Side-chain changes in a minibinder for an HTH arsR-type domain-containing protein

The starting design is a helical minibinder of 94 residues that lies against a mostly helical surface of its target, an HTH arsR-type domain-containing protein. All structures and binding outcomes described here are computed, and none is measured.

Target sequence: MVKFHDAALDRTFSALADPTRRALLARLENGEDMSVSDLARPLPMSLPAVMKHLDVLADAGLIERHKSGRTVSCRINAAPMEDAMKWLIHYQRFWEQSLERLAKFLERKKAEKGK

Starting design: GGEEDEEEIKLIDKILEIVDIAKDPKKLEKVAEKAETHEESEELQQKISKNLDAGVKIVKEAGEPQADDFEAGANILKWFAAVIIMLVYSKKNQ

Backbone model:
């Protein structure tokens, strides 16, 4: 059985539970550095607000930051995501059953509308 | 009447298609591998999130007693799908 470190996994799931943070990670998914300014540019929020999100990601180990001159750049670190994926796959049967029930409900609703 | 029912049936069909893909890691990986650009990868992530949210909304509006359970499952799957899609794209482009 894969052993999961509770505190690290808690930080990873907490960090991933936010659509803004997932969008930030998606922008880093090619594995190359991006400046904080470039990451923030397309978002409808202030730079300090973006930096708070980046702090959460960094605390979870999902990104690495480094400073070069006046520029701060970010890069994705996939290891905590891989750990989170292993946890989810370990419990796949439970959350898959919930989705099967959702699908069955929607099939019934579709049948009612098709009459 | 009929036009409203037809639109709802199409919406439900889209949601069912997405649930079928997203619940199966192997199917999701195959679909994610088709993304040739970062924009396509992001679009797939958003499409899954949007359709799962739509499915939960339908269940909640119907007053289903288990709606909170469905919402919890959908939220986990959004994380799962996003992680898989990002990892597949990242590996292709490194």
């Amino acid at each position: 059985m894969v052993k999961f470190h509770d505190a690290a996994l808690d930080r990873t799931f907490s960090a991933l539970a936010d659509p803004t943070r997932r969008a930030l990670l998606a922008r880093l998914e090619n594995g190359e550095d991006m400046s904080v300014s470039d990451l923030a540019r397309p978002l409808p929020m202030s730079l300090p607000a973006v930096m708070k999100h980046l702090d959460v990601l960094a605390d979870a180990g999902l990104i690495e930051r480094h400073k070069s001159g006046r520029t701060v750049s970010c890069r994705i670190n996939a290891a905590p995501m891989e750990d989170a994926m292993k946890w989810l796959i370990h419990y796949q049967r439970f959350w898959e059953q919930s989705l099967e029930r959702l699908a069955k409900f929607l099939e019934r609703k579709k049948a009612e509308k098709g009459k | 009447g009929g036009e409203e029912d037809e639109e709802e049936i199409k919406l439900i069909d889209k949601i069912l298609e997405i649930v079928d893909i997203a619940k199966d890691p192997k199917k999701l990986e195959k679909v994610a591998e088709k993304a040739e650009t970062h924009e396509e990868s992001e679009e797939l992530q958003q499409k899954i999130s949007k359709n799962l949210d739509a499915g939960v909304k339908i269940v909640k509006e119907a007053g289903e007693p288990q709606a909170d359970d469905f919402e919890a499952g959908a939220n986990i799957l959004k994380w799962f799908a996003a992680v898989i899609i990002m990892l597949v794209y990242s590996k292709k482009n490194q």

The binder's first and third helices meet the target's C-terminal helix around Phe105, Leu106 and Lys110. Its fourth helix runs across the target's hydrophobic Trp95, Leu88 and Met85 and reaches a loop at Glu29. Each variant is built on the parent sequence, the best design so far, and its changes carry forward only if it improves on that parent.

1. What does W79M+M86Y do, given that binder Trp79 rests on target Phe13 and binder Met86 grazes target Arg22, Glu29 and Met81? By the model, the variant is about as likely to bind as the parent sequence. Its placement on the target is uncertain, and the effects of the two changes cannot be separated.

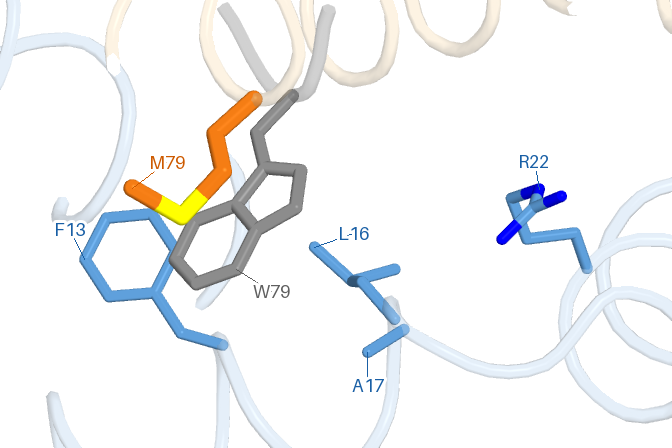
W79M is shown with the old side chain in gray, the new one in orange, and target Phe13, Leu16, Ala17 and Arg22 in blue. The close-ups each come from a single predicted structure, whose polar contacts are dashed; the text goes by what most predictions agree on, which may be fewer bonds.

2. How does L87R fare, where the binder's leucine lies against target Glu82 and Met85? The modelled likelihood of binding hardly moves. Arginine keeps only the Met85 contact, while binder Glu42 picks up target Ala26. The arginine's hydrocarbon stem may stand in for part of the leucine.

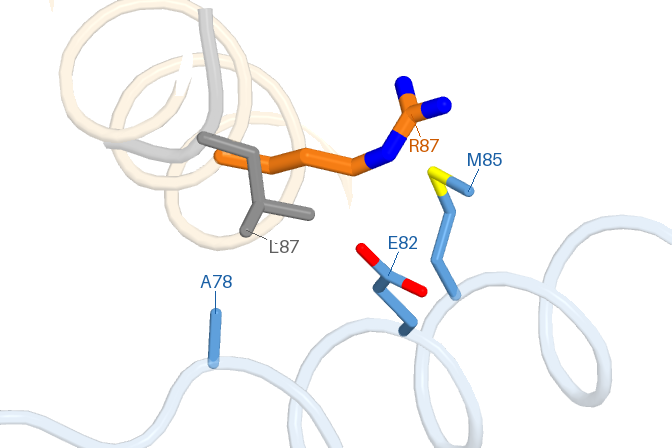
L87R is shown with target Ala78, Glu82 and Met85.

3. What follows from L16K, at a first-helix leucine that touches target Ala103, Leu106 and Glu107? The model finds this variant less likely to bind. It yields no reliable pose, but a plausible cost is putting a charge where leucine covers the target's nonpolar Ala103 and Leu106.

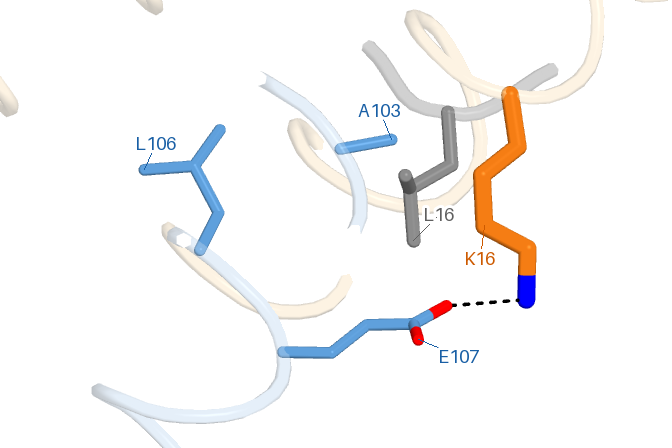
L16K appears beside target Ala103, Leu106 and Glu107.

4. What happens with P25N, which replaces a second-helix proline resting on target Gln92? Binding becomes less likely, by the model. The new contacts are uncertain. Proline restricts the backbone, so its value may lie in shaping this part of the binder.

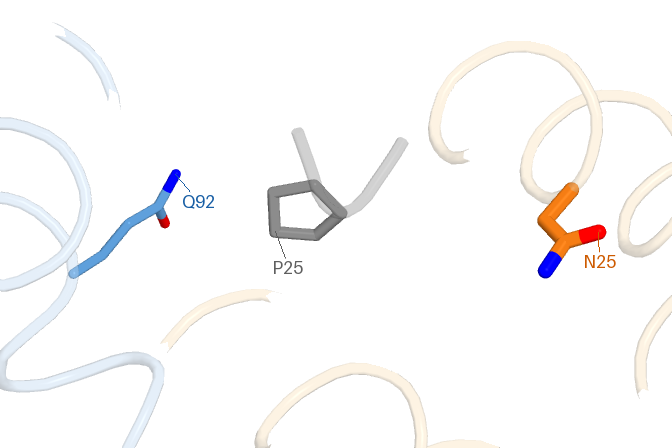
P25N, laid onto the parent's pose, is shown with target Gln92.

5. How does F80M affect a fourth-helix site where phenylalanine meets target Leu88, Ile89 and Trp95? The predicted chance of binding stays about level. Methionine keeps Leu88 and Trp95 but loses Ile89, and binder Pro25 gains contact with target Trp95. A flexible nonpolar chain can apparently do much of the ring's work.

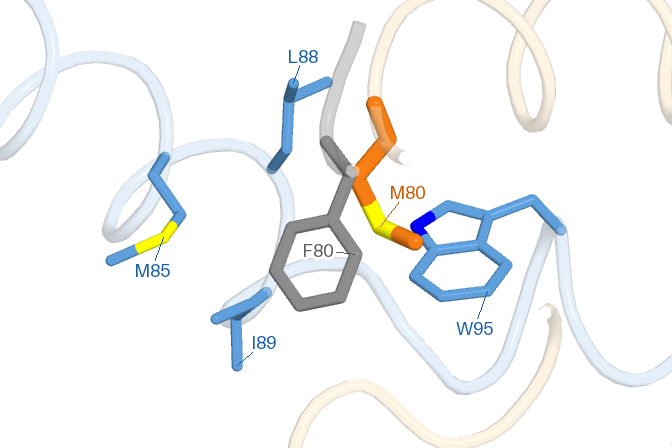
F80M sits among target Met85, Leu88, Ile89 and Trp95.

6. What comes of E42D, which shortens a third-helix glutamate with no steady target contact? The variant is about as likely to bind as its parent, by the model. No dependable pose emerges, though little effect is reasonable when a loosely engaged residue keeps its charge.

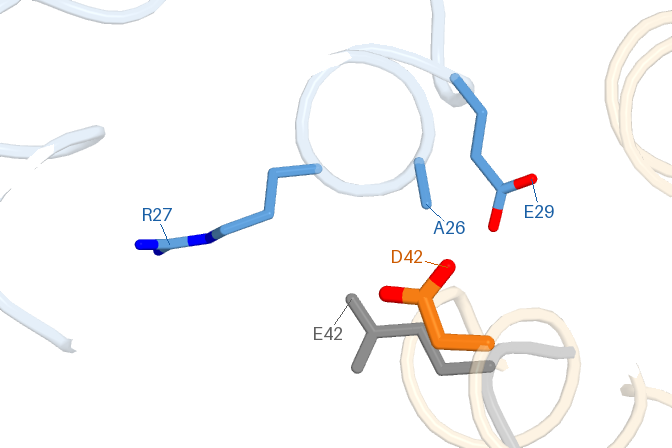
E42D, laid onto the parent's pose, is shown with target Ala26, Arg27 and Glu29.

7. What does W79L do at the binder tryptophan that leans on target Phe13? It makes the design more likely to bind, by the model, and enters the parent sequence. Leucine touches target Phe13 and Leu16, while binder Glu42 and Tyr89 gain target Ala26 and Asn30, respectively. A smaller hydrophobic side chain may let the helix settle better. Methionine is also smaller, but its pairing with M86Y obscures its own effect.

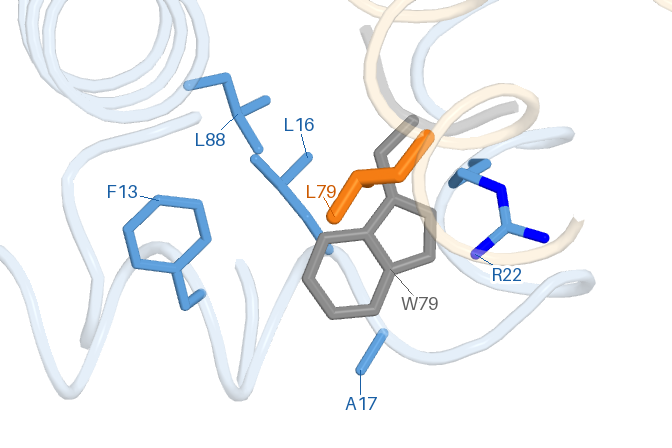
W79L is shown with target Phe13, Leu16, Ala17, Arg22 and Leu88.

8. What about D69E+M86K, where binder Asp69 has a hydrogen bond to target Ser98 and a salt bridge to target Arg101, and binder Met86 contacts target Leu25 and Met81? The model rates this pair far less likely to bind and cannot place it reliably. Lysine may bring charge into a nonpolar patch, or the longer glutamate may upset the polar pairings. Either change, or both, could be responsible.

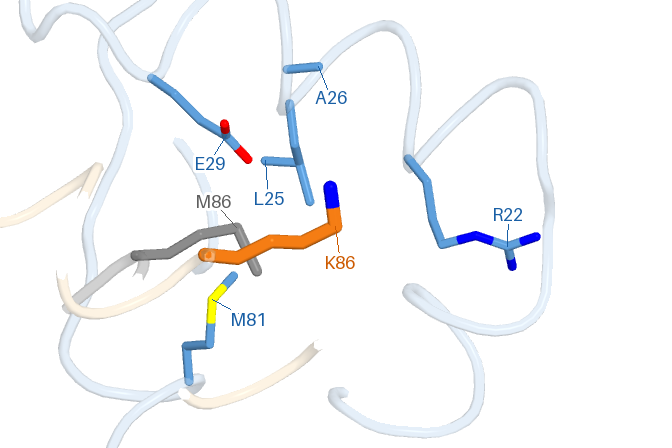
M86K appears with target Arg22, Leu25, Ala26, Glu29 and Met81.

9. How does Y89R play out, with the binder's tyrosine lying against target loop residues Glu29 and Asn30? Predicted binding is essentially unchanged. Arginine forms a salt bridge with Glu29, and binder Met86 gains target Arg22. However, binder His38 and Ser41 lose target Glu29, and binder Glu42 loses target Ala26, so the gains and losses may cancel.

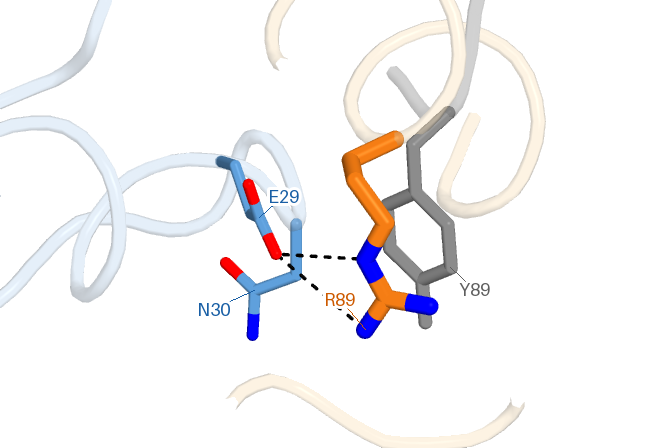
Y89R is shown beside target Glu29 and Asn30.

10. What results from V59A+I84L, where binder Val59 touches target Phe105 and binder Ile84 touches target Met85? By the model, binding is more likely, and both changes join the parent sequence. Each new residue keeps its partner. Binder Ile58 gains target Phe105 and binder Phe80 gains target Met85, although binder Ser90 loses its hydrogen bond to the backbone of target Glu29. The hydrophobic surfaces may fit more closely, but neither change can take the credit alone.

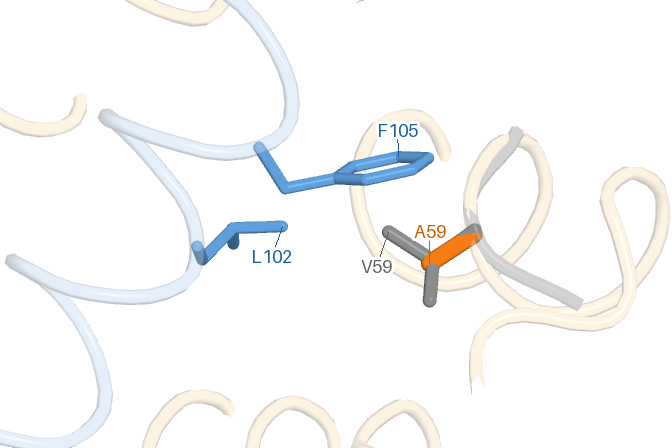
V59A is shown with target Leu102 and Phe105.

11. What does F80I do, now that the binder's ring contacts target Met85, Leu88, Ile89 and Trp95? This variant is less likely to bind, by the model. Isoleucine misses Ile89, and binder Met86 loses target Met81. The tolerated F80M also misses Ile89, so a likelier cause is isoleucine's shorter reach or its branching close to the backbone.

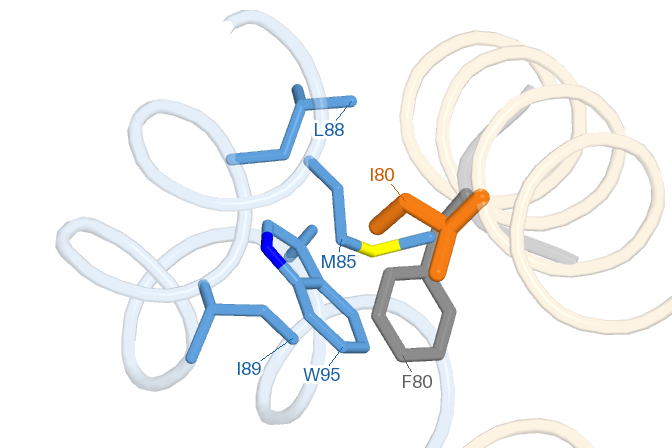
F80I sits among target Met85, Leu88, Ile89 and Trp95.

12. How does L87A fare, trimming a binder leucine that now meets target Met81, Glu82 and Met85? The model sees little difference in the chance of binding. Alanine only brushes Met81 and Glu82, while binder Val19 gains target Leu99. With arginine also tolerated, this leucine's contacts seem dispensable.

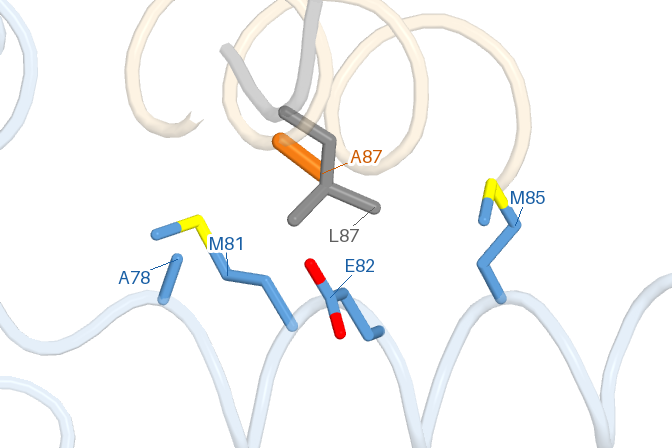
L87A appears with target Ala78, Met81, Glu82 and Met85.

13. What happens with L77F, at a binder leucine set against target Trp95 and Leu99? Binding is about as likely as before, by the model. Phenylalanine keeps both partners. Binder Val19 and Asp69 gain packing with target Leu99 and Ser98, and the backbone of binder Ala22 hydrogen-bonds to target Trp95. Why these additions bring no advantage is unclear.

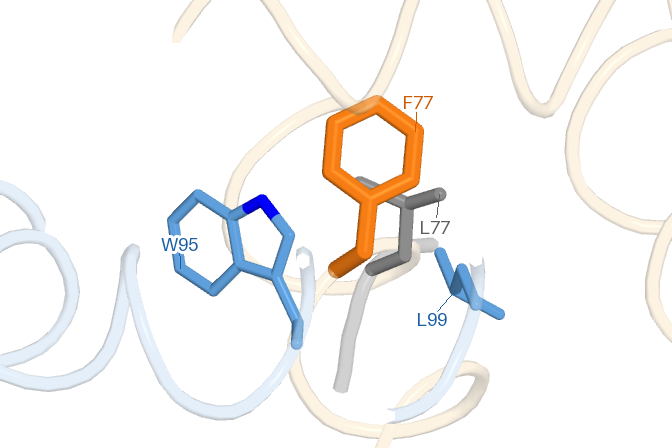
L77F is shown against target Trp95 and Leu99.

14. What follows from S90I, near the end of the binder's fourth helix, where serine only skims target Glu29 and Ala78? The model judges the variant more likely to bind, and it becomes the parent sequence. Isoleucine nestles against target Glu29, Ile76, Ala78 and Met81. It probably extends the hydrophobic interface over a patch that serine is too small and polar to cover.

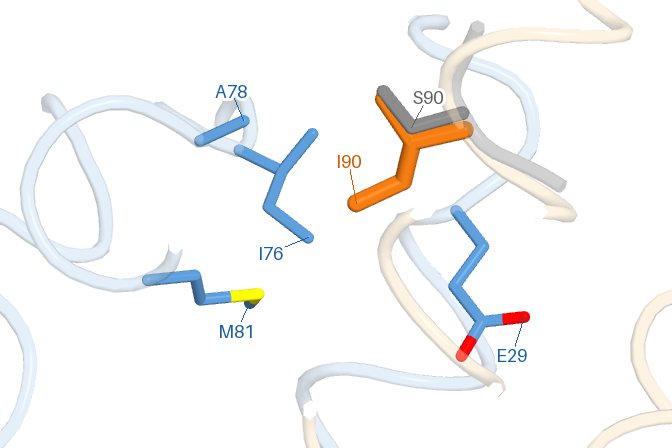
S90I is shown with target Glu29, Ile76, Ala78 and Met81.

15. What is the effect of D5W, where the binder's aspartate forms a salt bridge with target Lys113? The predicted likelihood of binding holds roughly steady. Tryptophan lies against the same lysine, perhaps trading one modest interaction for another at the edge of the interface.

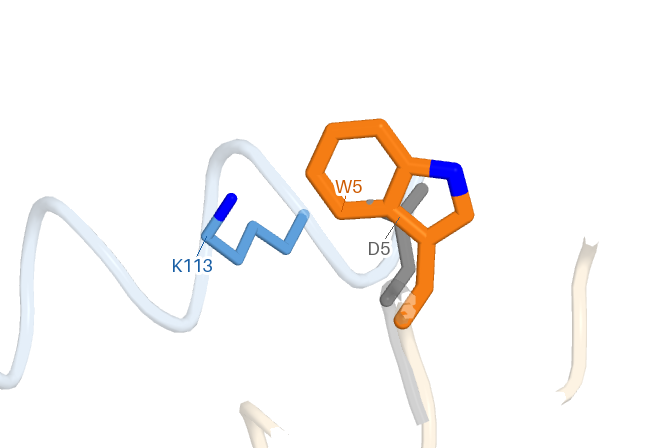
D5W appears beside target Lys113.

16. How does A82I turn out, at a binder alanine in faint contact with target Arg22? Binding is more likely, by the model, so the parent sequence takes this change. Isoleucine itself only grazes target Leu16 and Arg22. Binder Val83 gains target Leu88 and binder Tyr89 gains target Ala26, while binder Gln66 loses a hydrogen bond to target Arg101. The benefit may be indirect, through the seating of the fourth helix.

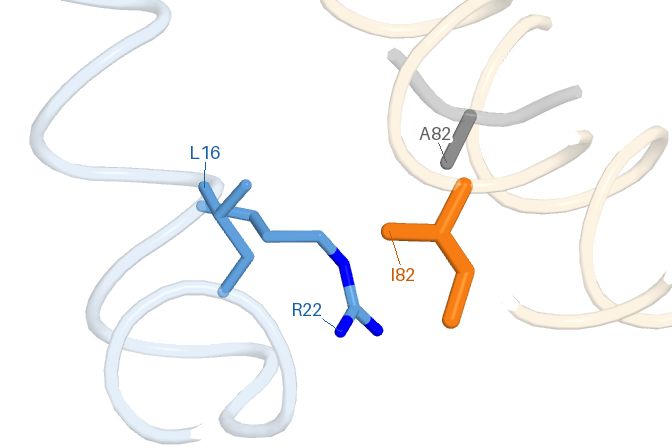
A82I is shown with target Leu16 and Arg22.

17. What does K23I do, where the backbone of the binder's lysine hydrogen-bonds to target Trp95? It leaves the design less likely to bind, by the model. Isoleucine keeps that bond and adds contacts with target Glu96 and Leu99. Binder Gln66 regains target Arg101, but binder Leu52 loses target Leu99. Isoleucine may displace existing packing, though the contacts do not settle the cause.

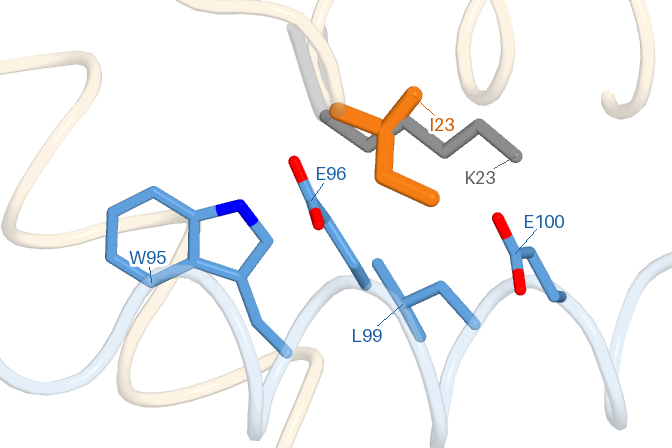
K23I appears with target Trp95, Glu96, Leu99 and Glu100.

18. What comes of A72F, at a binder alanine touching target Phe94? The model puts the chance of binding near the parent's. The new ring has the same partner, and binder Pro25, Gln66 and Lys91 gain contacts with target Ile89, Arg101 and Glu82, respectively. Alanine seems to supply what this site needs.

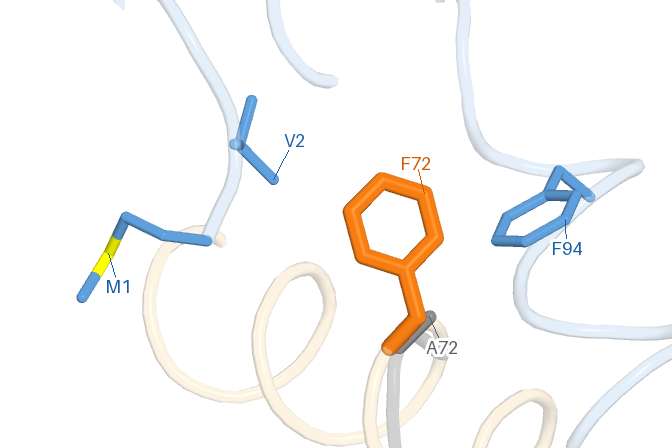
A72F is shown with target Met1, Val2 and Phe94.

19. How does H38E+V83E fare, where binder His38 rests on target Arg22, Ala23 and Ala26, and binder Val83 sits among target Met81, Ala84, Met85 and Leu88? By the model, the variant is far less likely to bind. Binder Glu38 makes only glancing contacts, while Glu83 touches target Leu16 and Met85 and hydrogen-bonds to the latter's backbone. Among other shifts, target Glu29 gains hydrogen bonds, but binder Glu42 loses its salt bridge to target Arg22. Burying a charge in valine's nonpolar site is a plausible cost, although neither change is tested alone.

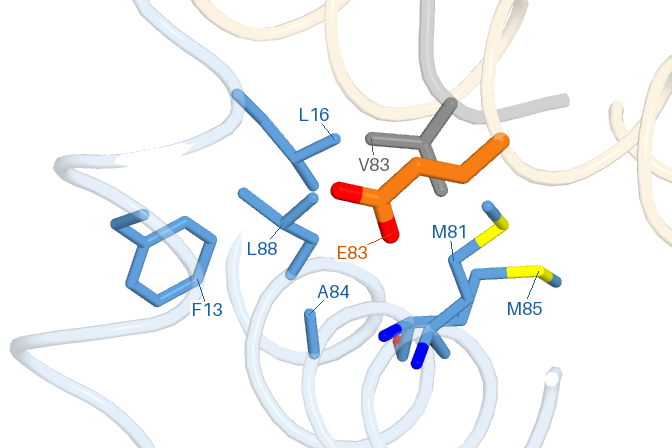
V83E sits among target Phe13, Leu16, Met81, Ala84, Met85 and Leu88.

The best design overall is variant 16, which carries V59A+W79L+A82I+I84L+S90I. By the model, it is far more likely to bind than the starting design, and its interface is predicted with confidence.

Final design: GGEEDEEEIKLIDKILEIVDIAKDPKKLEKVAEKAETHEESEELQQKISKNLDAGVKIAKEAGEPQADDFEAGANILKLFAIVLIMLVYIKKNQ

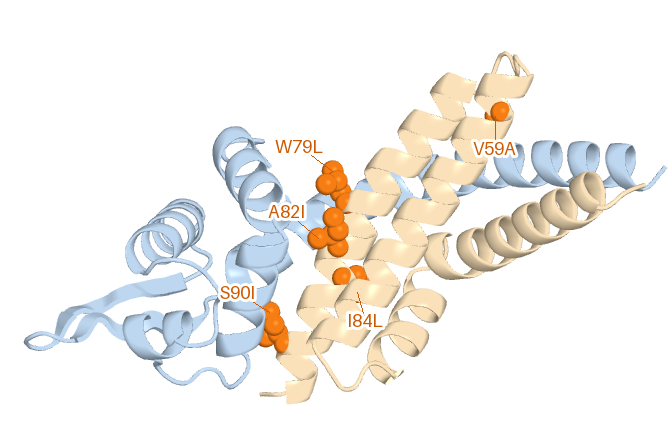
The whole final complex shows the target in pale blue and the binder in pale orange, with side chains that differ from the start as orange spheres.

What does this target want from a binder? The predictions favor a long hydrophobic face on the fourth helix. Binder Ile76, Leu77, Phe80, Val83 and Leu84 cover the target from Met81 to Leu99, binder Met86 reaches target Leu25, and binder Ile90 extends the face to target Ile76. Shape matters within it: the model prefers leucine to tryptophan at binder position 79, phenylalanine or methionine at 80, and isoleucine at 82 and 90. Binder Ala59 and Leu84 are supported only as a pair.

Along the target's C-terminal helix, the favored design sets its nonpolar Ile12, Leu16, Ile58 and Phe70 around target Phe105 and Leu106, with acidic side chains facing target Lys110 and Lys113. Binder positions 5, 72, 87 and 89 tolerate quite different side chains, and extra contacts alone do not ensure better predicted binding. The predictions argue against lysine at binder position 16, asparagine in place of Pro25, and isoleucine at 23 or 80. They also caution against charge at binder positions 83 and 86, though that evidence comes from paired changes.